Binder design against phage minor structural protein GP20

A tyrosine near the target's C-terminus is the landmark of this site, touched by both helices of the starting binder. The target is the bacterially encoded phage minor structural protein GP20, possibly a single domain of it, and the binder is a 67-residue miniprotein. All structures and outcomes here are model predictions, and none comes from an experiment.

Target sequence: MSAIIINEYQELLLKKNEIEKTLPSLPEGYISTKTIKEKQYYYIQNRVNGKIVSKYLKENEVDTIKEQVELCQKYKAELPKIEARLKQLEQAAKLIDKNIARHLTLLKLSCGMDSLNDVQKERSASFANALNAIEGVYASETTERNIAKWKVGDESFISIFQSTLNMYGFTAEV

Starting binder: MRRREEEEYEEDLAYLGNSLFSLYRVLGEDDDDEDDEDFDEEYREARRAVRRIVEEVRREYRRRRRR

Backbone model:
Amino acid sequence: MSAIIINEYQELLLKKNEIEKTLPSLPEGYISTKTIKEKQYYYIQNRVNGKIVSKYLKENEVDTIKEQVELCQKYKAELPKIEARLKQLEQAAKLIDKNIARHLTLLKLSCGMDSLNDVQKERSASFANALNAIEGVYASETTERNIAKWKVGDESFISIFQSTLNMYGFTAEV
Amino acid sequence: MRRREEEEYEEDLAYLGNSLFSLYRVLGEDDDDEDDEDFDEEYREARRAVRRIVEEVRREYRRRRRR
Repeated sequence: MSAIIINEYQELLLKKNEIEKTLPSLPEGYISTKTIKEKQYYYIQNRVNGKIVSKYLKENEVDTIKEQVELCQKYKAELPKIEARLKQLEQAAKLIDKNIARHLTLLKLSCGMDSLNDVQKERSASFANALNAIEGVYASETTERNIAKWKVGDESFISIFQSTLNMYGFTAEV
Repeated sequence: MRRREEEEYEEDLAYLGNSLFSLYRVLGEDDDDEDDEDFDEEYREARRAVRRIVEEVRREYRRRRRR
């Protein structure tokens, strides 16, 4: 029971993170066509400040842009469904076991760390280092290397925290 | 099992747990959302949750060592 909820929650968080990182690079709007003298011409149309703006698409870019527009629409439709399912899993965890709910909170926070851009990651690491120094807490050499990997995107914070918890043997029981 | 290694693991877990709090500091500084009370409560709940997870891990680890 608990492993199923935790695994689905983590998978959905990773999918949400991927969608949120990809969406800003995708073209918004929809593809429209005009037929002039039996030839089809393609445009991407978008609403900007209440006005519809059309941009002509060259023949060699139409297929690529169409795929990106469709992906953008798919992701925009999926994101609220993923968010709703995440909330359902959180509510279910609270009803079943507070330790499961706490584990989901840890996963959510870890995924949030992974969603930060490079500037935010550097600020986060600097603040975390100061906070830990004030409390007299210092990372091992292994953890310092893992955080450095996280900063450059070579390792996820979810994975680092999860592996540390697994090392102590409490992940499945939390 | 060496005591130094066990203390290092516990300290690493605390380090990573404290590091999660920095997320809210960064998000709060960049967010112009006017509902600061909801953000502050979410931050406090997250802090409590992480501290409880860390403390439960530490208690379970000490309990297993008594064997």

The binder's first helix runs along the site, from the target's Y168 past F161 and N132 to R123. Its second helix meets the target around R102 and F170. Substitutions are always in the binder, and residues numbered above 67 belong to the target.

1. A14F+N18F puts two aromatic rings on the first helix, where A14 grazes the target's N132 and V137 and N18 hydrogen-bonds to N132 and E135. It seems from the prediction that this variant binds less strongly than the starting design. It has no reliable pose, so its contacts are unknown. The rings cannot replace the asparagine's hydrogen bonds and may crowd this polar patch, but either substitution could be responsible.

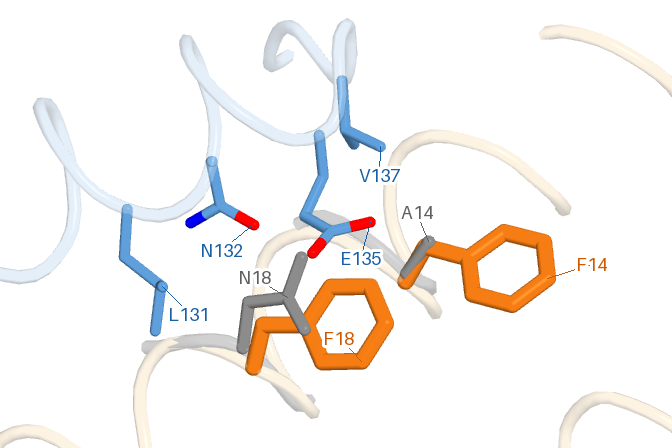
A14F+N18F near the target's L131, N132, E135 and V137, with old side chains in gray, new ones in orange and target residues in blue. In every panel, a dashed line is a polar contact in that particular model; some don't hold up in repeat predictions, and the text doesn't count them.

2. L16K+N18D introduces two charges. L16 rests against the target's T143, F157, I160, F161 and T164, while N18 bonds to N132 and E135. The pair likely makes a much looser binder than the starting design. Again the model cannot place the binder with confidence. Burying a lysine among hydrophobic residues is usually costly, and an aspartate could repel E135, though the two effects cannot be separated.

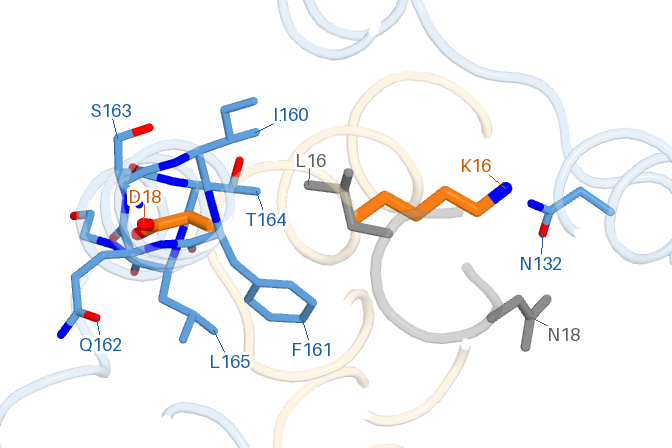
L16K+N18D laid onto the earlier design's pose, with the target's N132 and the stretch from S159 to N166.

3. L20Y+R64Q changes both helices. L20 lies against the target's L109, F157 and F161, and R64 only brushes Y168, G169 and F170. If these substitutions are made, the binder is predicted to bind far better, and both are carried forward. Y20 keeps the leucine's partners, reaches L106 and M113, and hydrogen-bonds to S110. Q64 settles against F170 and bonds to the backbone and side chain of T171. Nearby, the binder's Y9 and E10 lose backbone hydrogen bonds to Y168. The tyrosine plausibly fills a hydrophobic pocket with a polar partner for its hydroxyl, while the glutamine secures the target's C-terminal loop. Their shares of the gain are unknown.

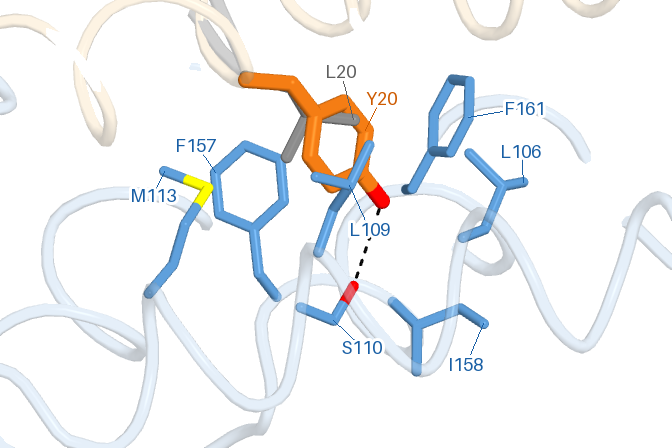
L20Y among the target's L106, L109, S110, M113, F157, I158 and F161.

4. S19H enlarges a serine that makes only light contact with the target's M113, A128, N132 and F157. Taken on its own, it appears to disfavor predicted binding heavily relative to the best design so far. H19 presses against A125, A128, I147 and F157, while the binder's D12 loses its packing with S140 and T164, and L13 with L165. A bulky, polar ring in this largely hydrophobic space may push the helix out of its seat, despite the added contacts.

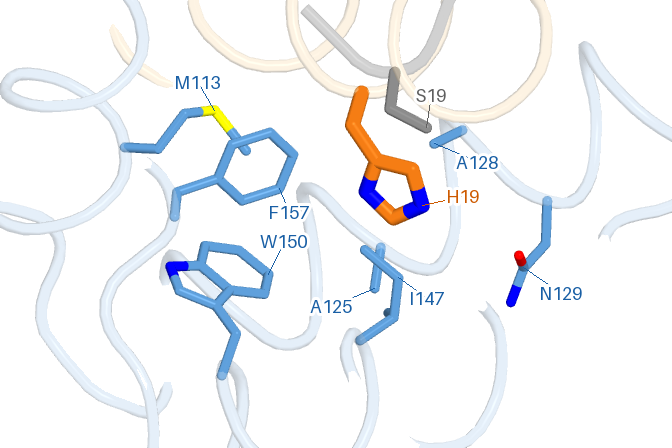
S19H with the target's M113, A125, A128, N129, I147, W150 and F157.

5. Y9F removes the hydroxyl from a ring that lies on the target's L165 and Y168. Under this substitution, computed binding is better, and the variant becomes the best design so far. F9 keeps both neighbors and adds F170. The tyrosine's hydroxyl has no evident partner on the target, so a fully nonpolar ring probably fits this hydrophobic corner more comfortably.

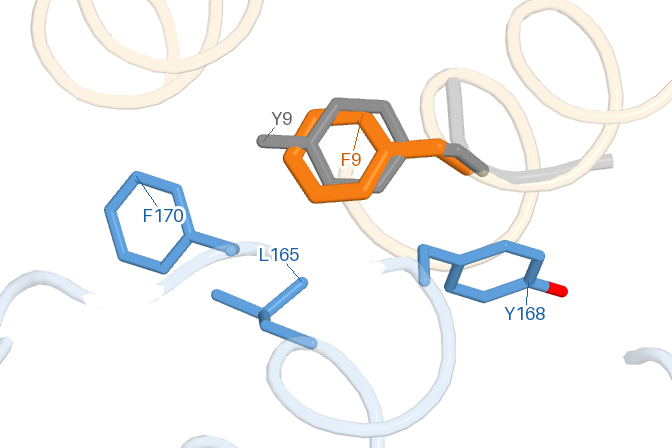
Y9F beside the target's L165, Y168 and F170.

6. V57I+Y61F alters the second helix, where V57 touches the target's F170, and Y61 lies against Y168 and F170 while hydrogen-bonding to the Y168 backbone. When you put both into the binder, predicted affinity holds, and neither is kept. I57 extends to L165 and V174. F61 retains the aromatic packing without the hydrogen bond, and the binder's Q64 loses its bond to the T171 backbone. Extra packing may offset the lost polar contacts, or each change may simply matter little.

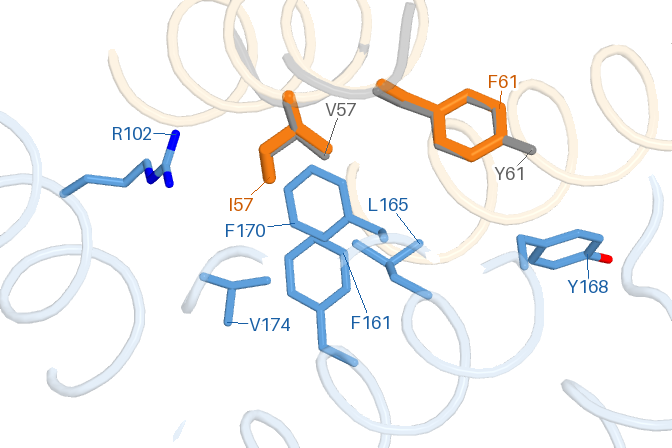
V57I+Y61F with the target's R102, F161, L165, Y168, F170 and V174.

7. R51Y replaces an arginine that forms a salt bridge with the target's E135 in the starting design but by now hardly reaches it. The variant seems, in the model, to bind about as strongly as the best design so far and is not adopted. Y51 finds no lasting partner, which suggests that this position is peripheral.

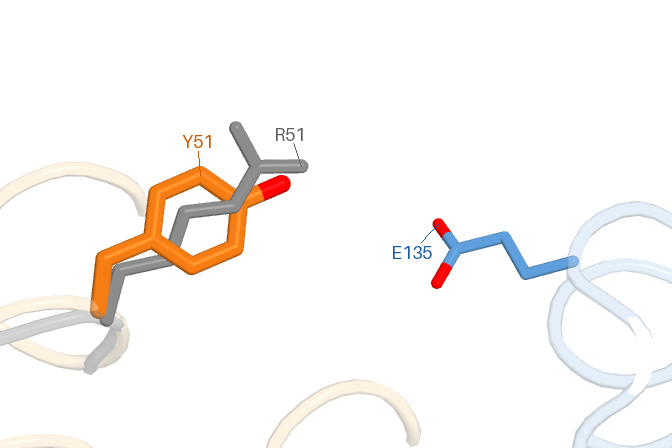
R51Y and the target's E135.

8. Y15K+L27Y changes the middle and far end of the first helix. Y15 spreads across the target's N129, N132, V137, Y138, A139 and I147, with a backbone hydrogen bond to N132, whereas L27 just skims L116. Together they likely make a far looser binder than the best design so far. K15 forms a salt bridge with E144 and a hydrogen bond to N129 but gives up V137 and Y138. Y27 touches L116 and bonds to S115. The binder's E11 also loses its bond to the Y138 backbone. A flexible lysine may be a poor replacement for a broad ring beneath this loop, although Y27 could contribute to the loss.

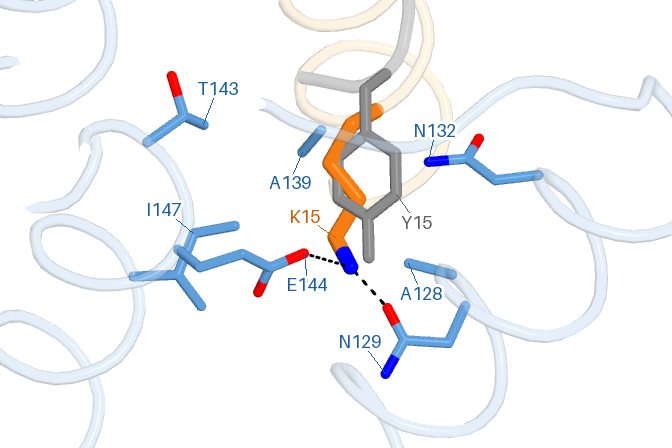
Y15K among the target's A128, N129, N132, A139, T143, E144 and I147.

9. V26S puts a small polar residue in place of a valine nestled among the target's Q120, R123, S124 and F127. If this substitution is made, the binder is expected to bind worse, so the valine stays. S26 retains only a faint contact with S124, and the binder's E29 loses both its salt bridge with R123 and its packing on F127. Valine's branched, nonpolar side chain probably holds this end of the helix against the target.

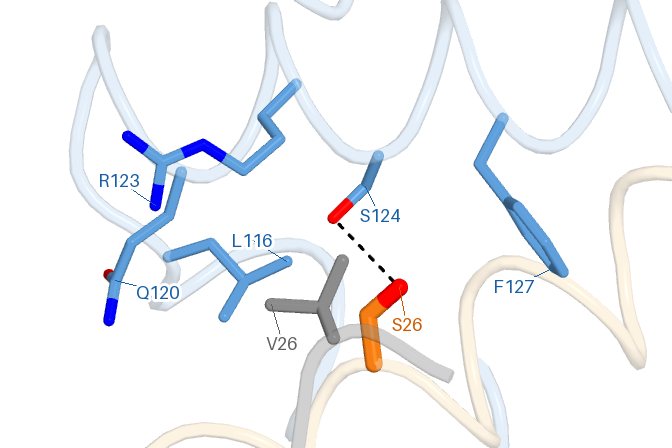
V26S with the target's L116, Q120, R123, S124 and F127.

10. E56Q neutralizes a glutamate that forms a salt bridge with the target's R102. By itself, it appears binding-neutral in the prediction and is not carried forward. Q56 stays only loosely in touch with R102. The bridge may be worth little because water competes for such charges, or because the binder's E60 can also pair with that arginine.

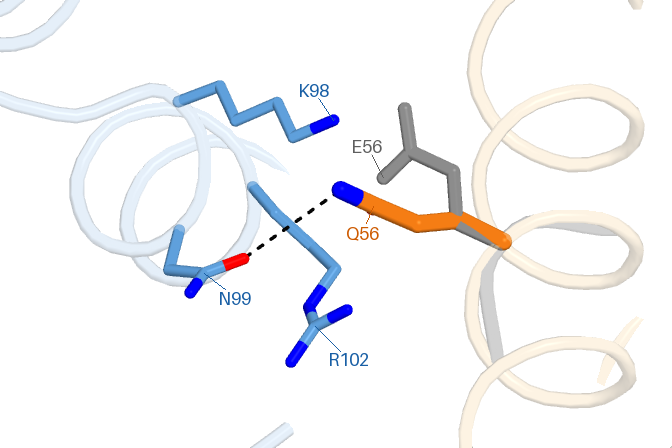
E56Q near the target's K98, N99 and R102.

11. F9W+Q64N enlarges one side chain and shortens another. F9 contacts the target's L165, Y168 and F170, and Q64 lies on F170 while hydrogen-bonding to T171. Under this pair, modelled binding is far worse than for the best design so far. W9 keeps Y168 and F170 but loses L165, N64 has no stable contact, and the binder's E11 comes away from Y138. Tryptophan may be too large for the corner and asparagine too short to reach T171. Either or both could explain the drop.

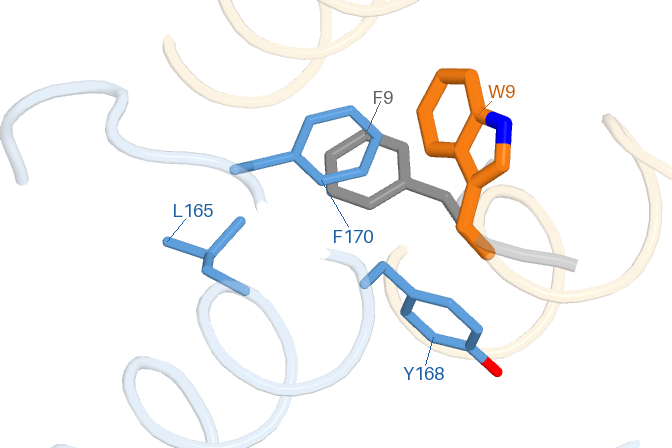
F9W beside the target's L165, Y168 and F170.

12. E8D shortens an acidic side chain that leans on the target's Y168. When you make this substitution, computed affinity stays about level, and E8 is retained. D8 still touches Y168, so this contact seems tolerant of the shorter reach.

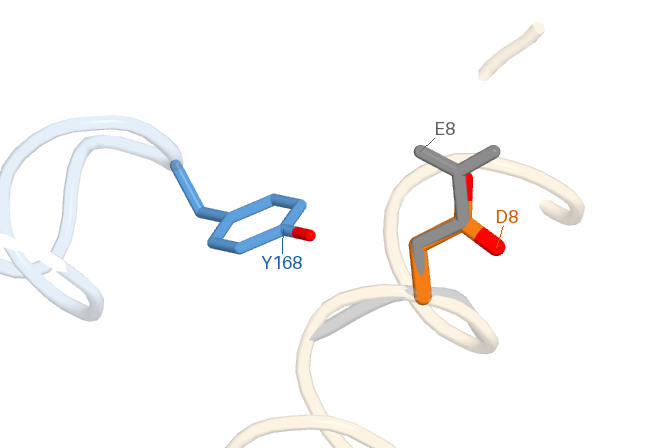
E8D next to the target's Y168.

13. F21M exchanges a ring resting on the target's L131 for a flexible nonpolar chain. The variant is predicted to bind about as strongly as the best design so far, which remains unchanged. M21 makes no persistent contact with the target, implying that the packing on L131 contributes little.

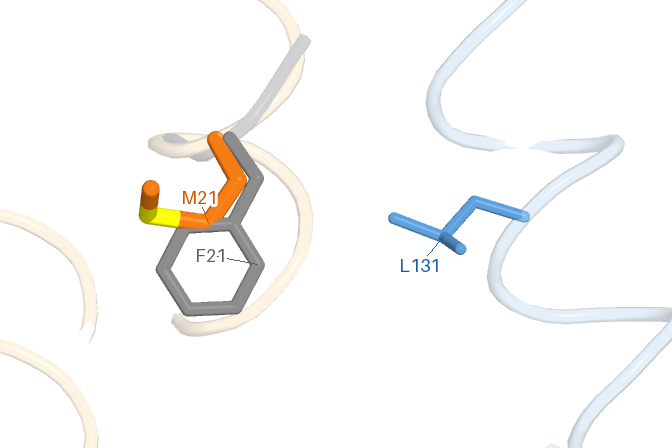
F21M and the target's L131.

14. E11V+Y61L replaces two residues that hydrogen-bond to the target's backbone. E11 bonds to Y138 and lies along V137 and Y138, while Y61 bonds to Y168 and lies against Y168 and F170. The combination likely makes a much looser binder than the best design so far. V11 preserves the packing but not the bond, L61 keeps only F170, and the binder's E5 and L13 lose Y168 and L165 respectively. Since the variant containing Y61F tolerates losing that position's hydrogen bond, the missing ring is a plausible cause. Valine's lower helix propensity could also matter, and neither substitution is isolated.

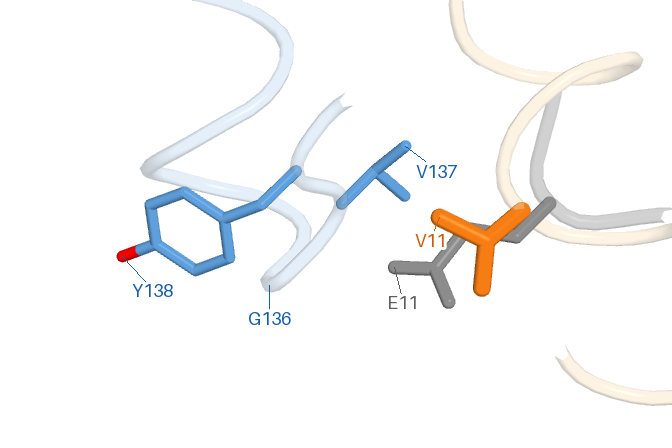
E11V beside the target's G136, V137 and Y138.

15. F21Y+L23M makes two conservative changes, where F21 touches the target's L131 and L23 contacts G112, M113 and L116. With both made, the binder is expected to bind about equally well, and neither is kept. Y21 stays on L131, and M23 keeps G112 and M113 but not L116. The binder's N18 and S19 gain packing, while E11 loses its contacts with V137 and Y138. Those E11 contacts may therefore be dispensable, at least when others replace them.

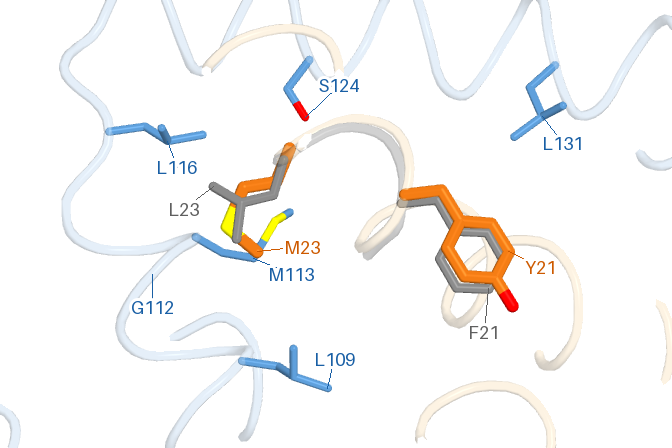
F21Y+L23M with the target's L109, G112, M113, L116, S124 and L131.

The best design overall carries Y9F+L20Y+R64Q. It has a confidently modelled interface and is predicted to bind far better than the starting design.

Final binder: MRRREEEEFEEDLAYLGNSYFSLYRVLGEDDDDEDDEDFDEEYREARRAVRRIVEEVRREYRRQRRR

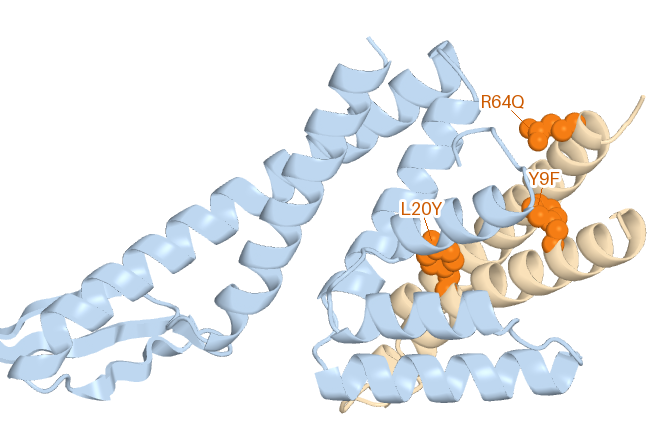
The whole final complex, with the target in pale blue, the binder in pale orange and side chains that differ from the start as orange spheres.

The predictions favor a first helix with well-fitted nonpolar and aromatic side chains along the site. Phenylalanine at binder position 9 suits the corner formed by the target's L165, Y168 and F170, and valine at 26 suits the patch by F127. Position 19 does much better with serine than histidine. Evidence from paired substitutions supports tyrosine at 20 reaching the target's S110, tyrosine at 15 under the V137 loop, leucine at 16 against F161, and asparagine at 18 facing N132 and E135. With the same caveat, the second helix is best served by an aromatic ring at 61 and a glutamine at 64, long enough to reach the target's T171.

Binder positions 8, 21, 51 and 56 tolerate the substitutions tried, as do 23 and 57 in conservative pairs. The predictions argue against crowding position 19, giving up the nonpolar packing at 26, or placing charges where 15 and 16 meet the target. Added contacts or a new salt bridge do not reliably improve predicted binding, especially when existing packing is lost with them.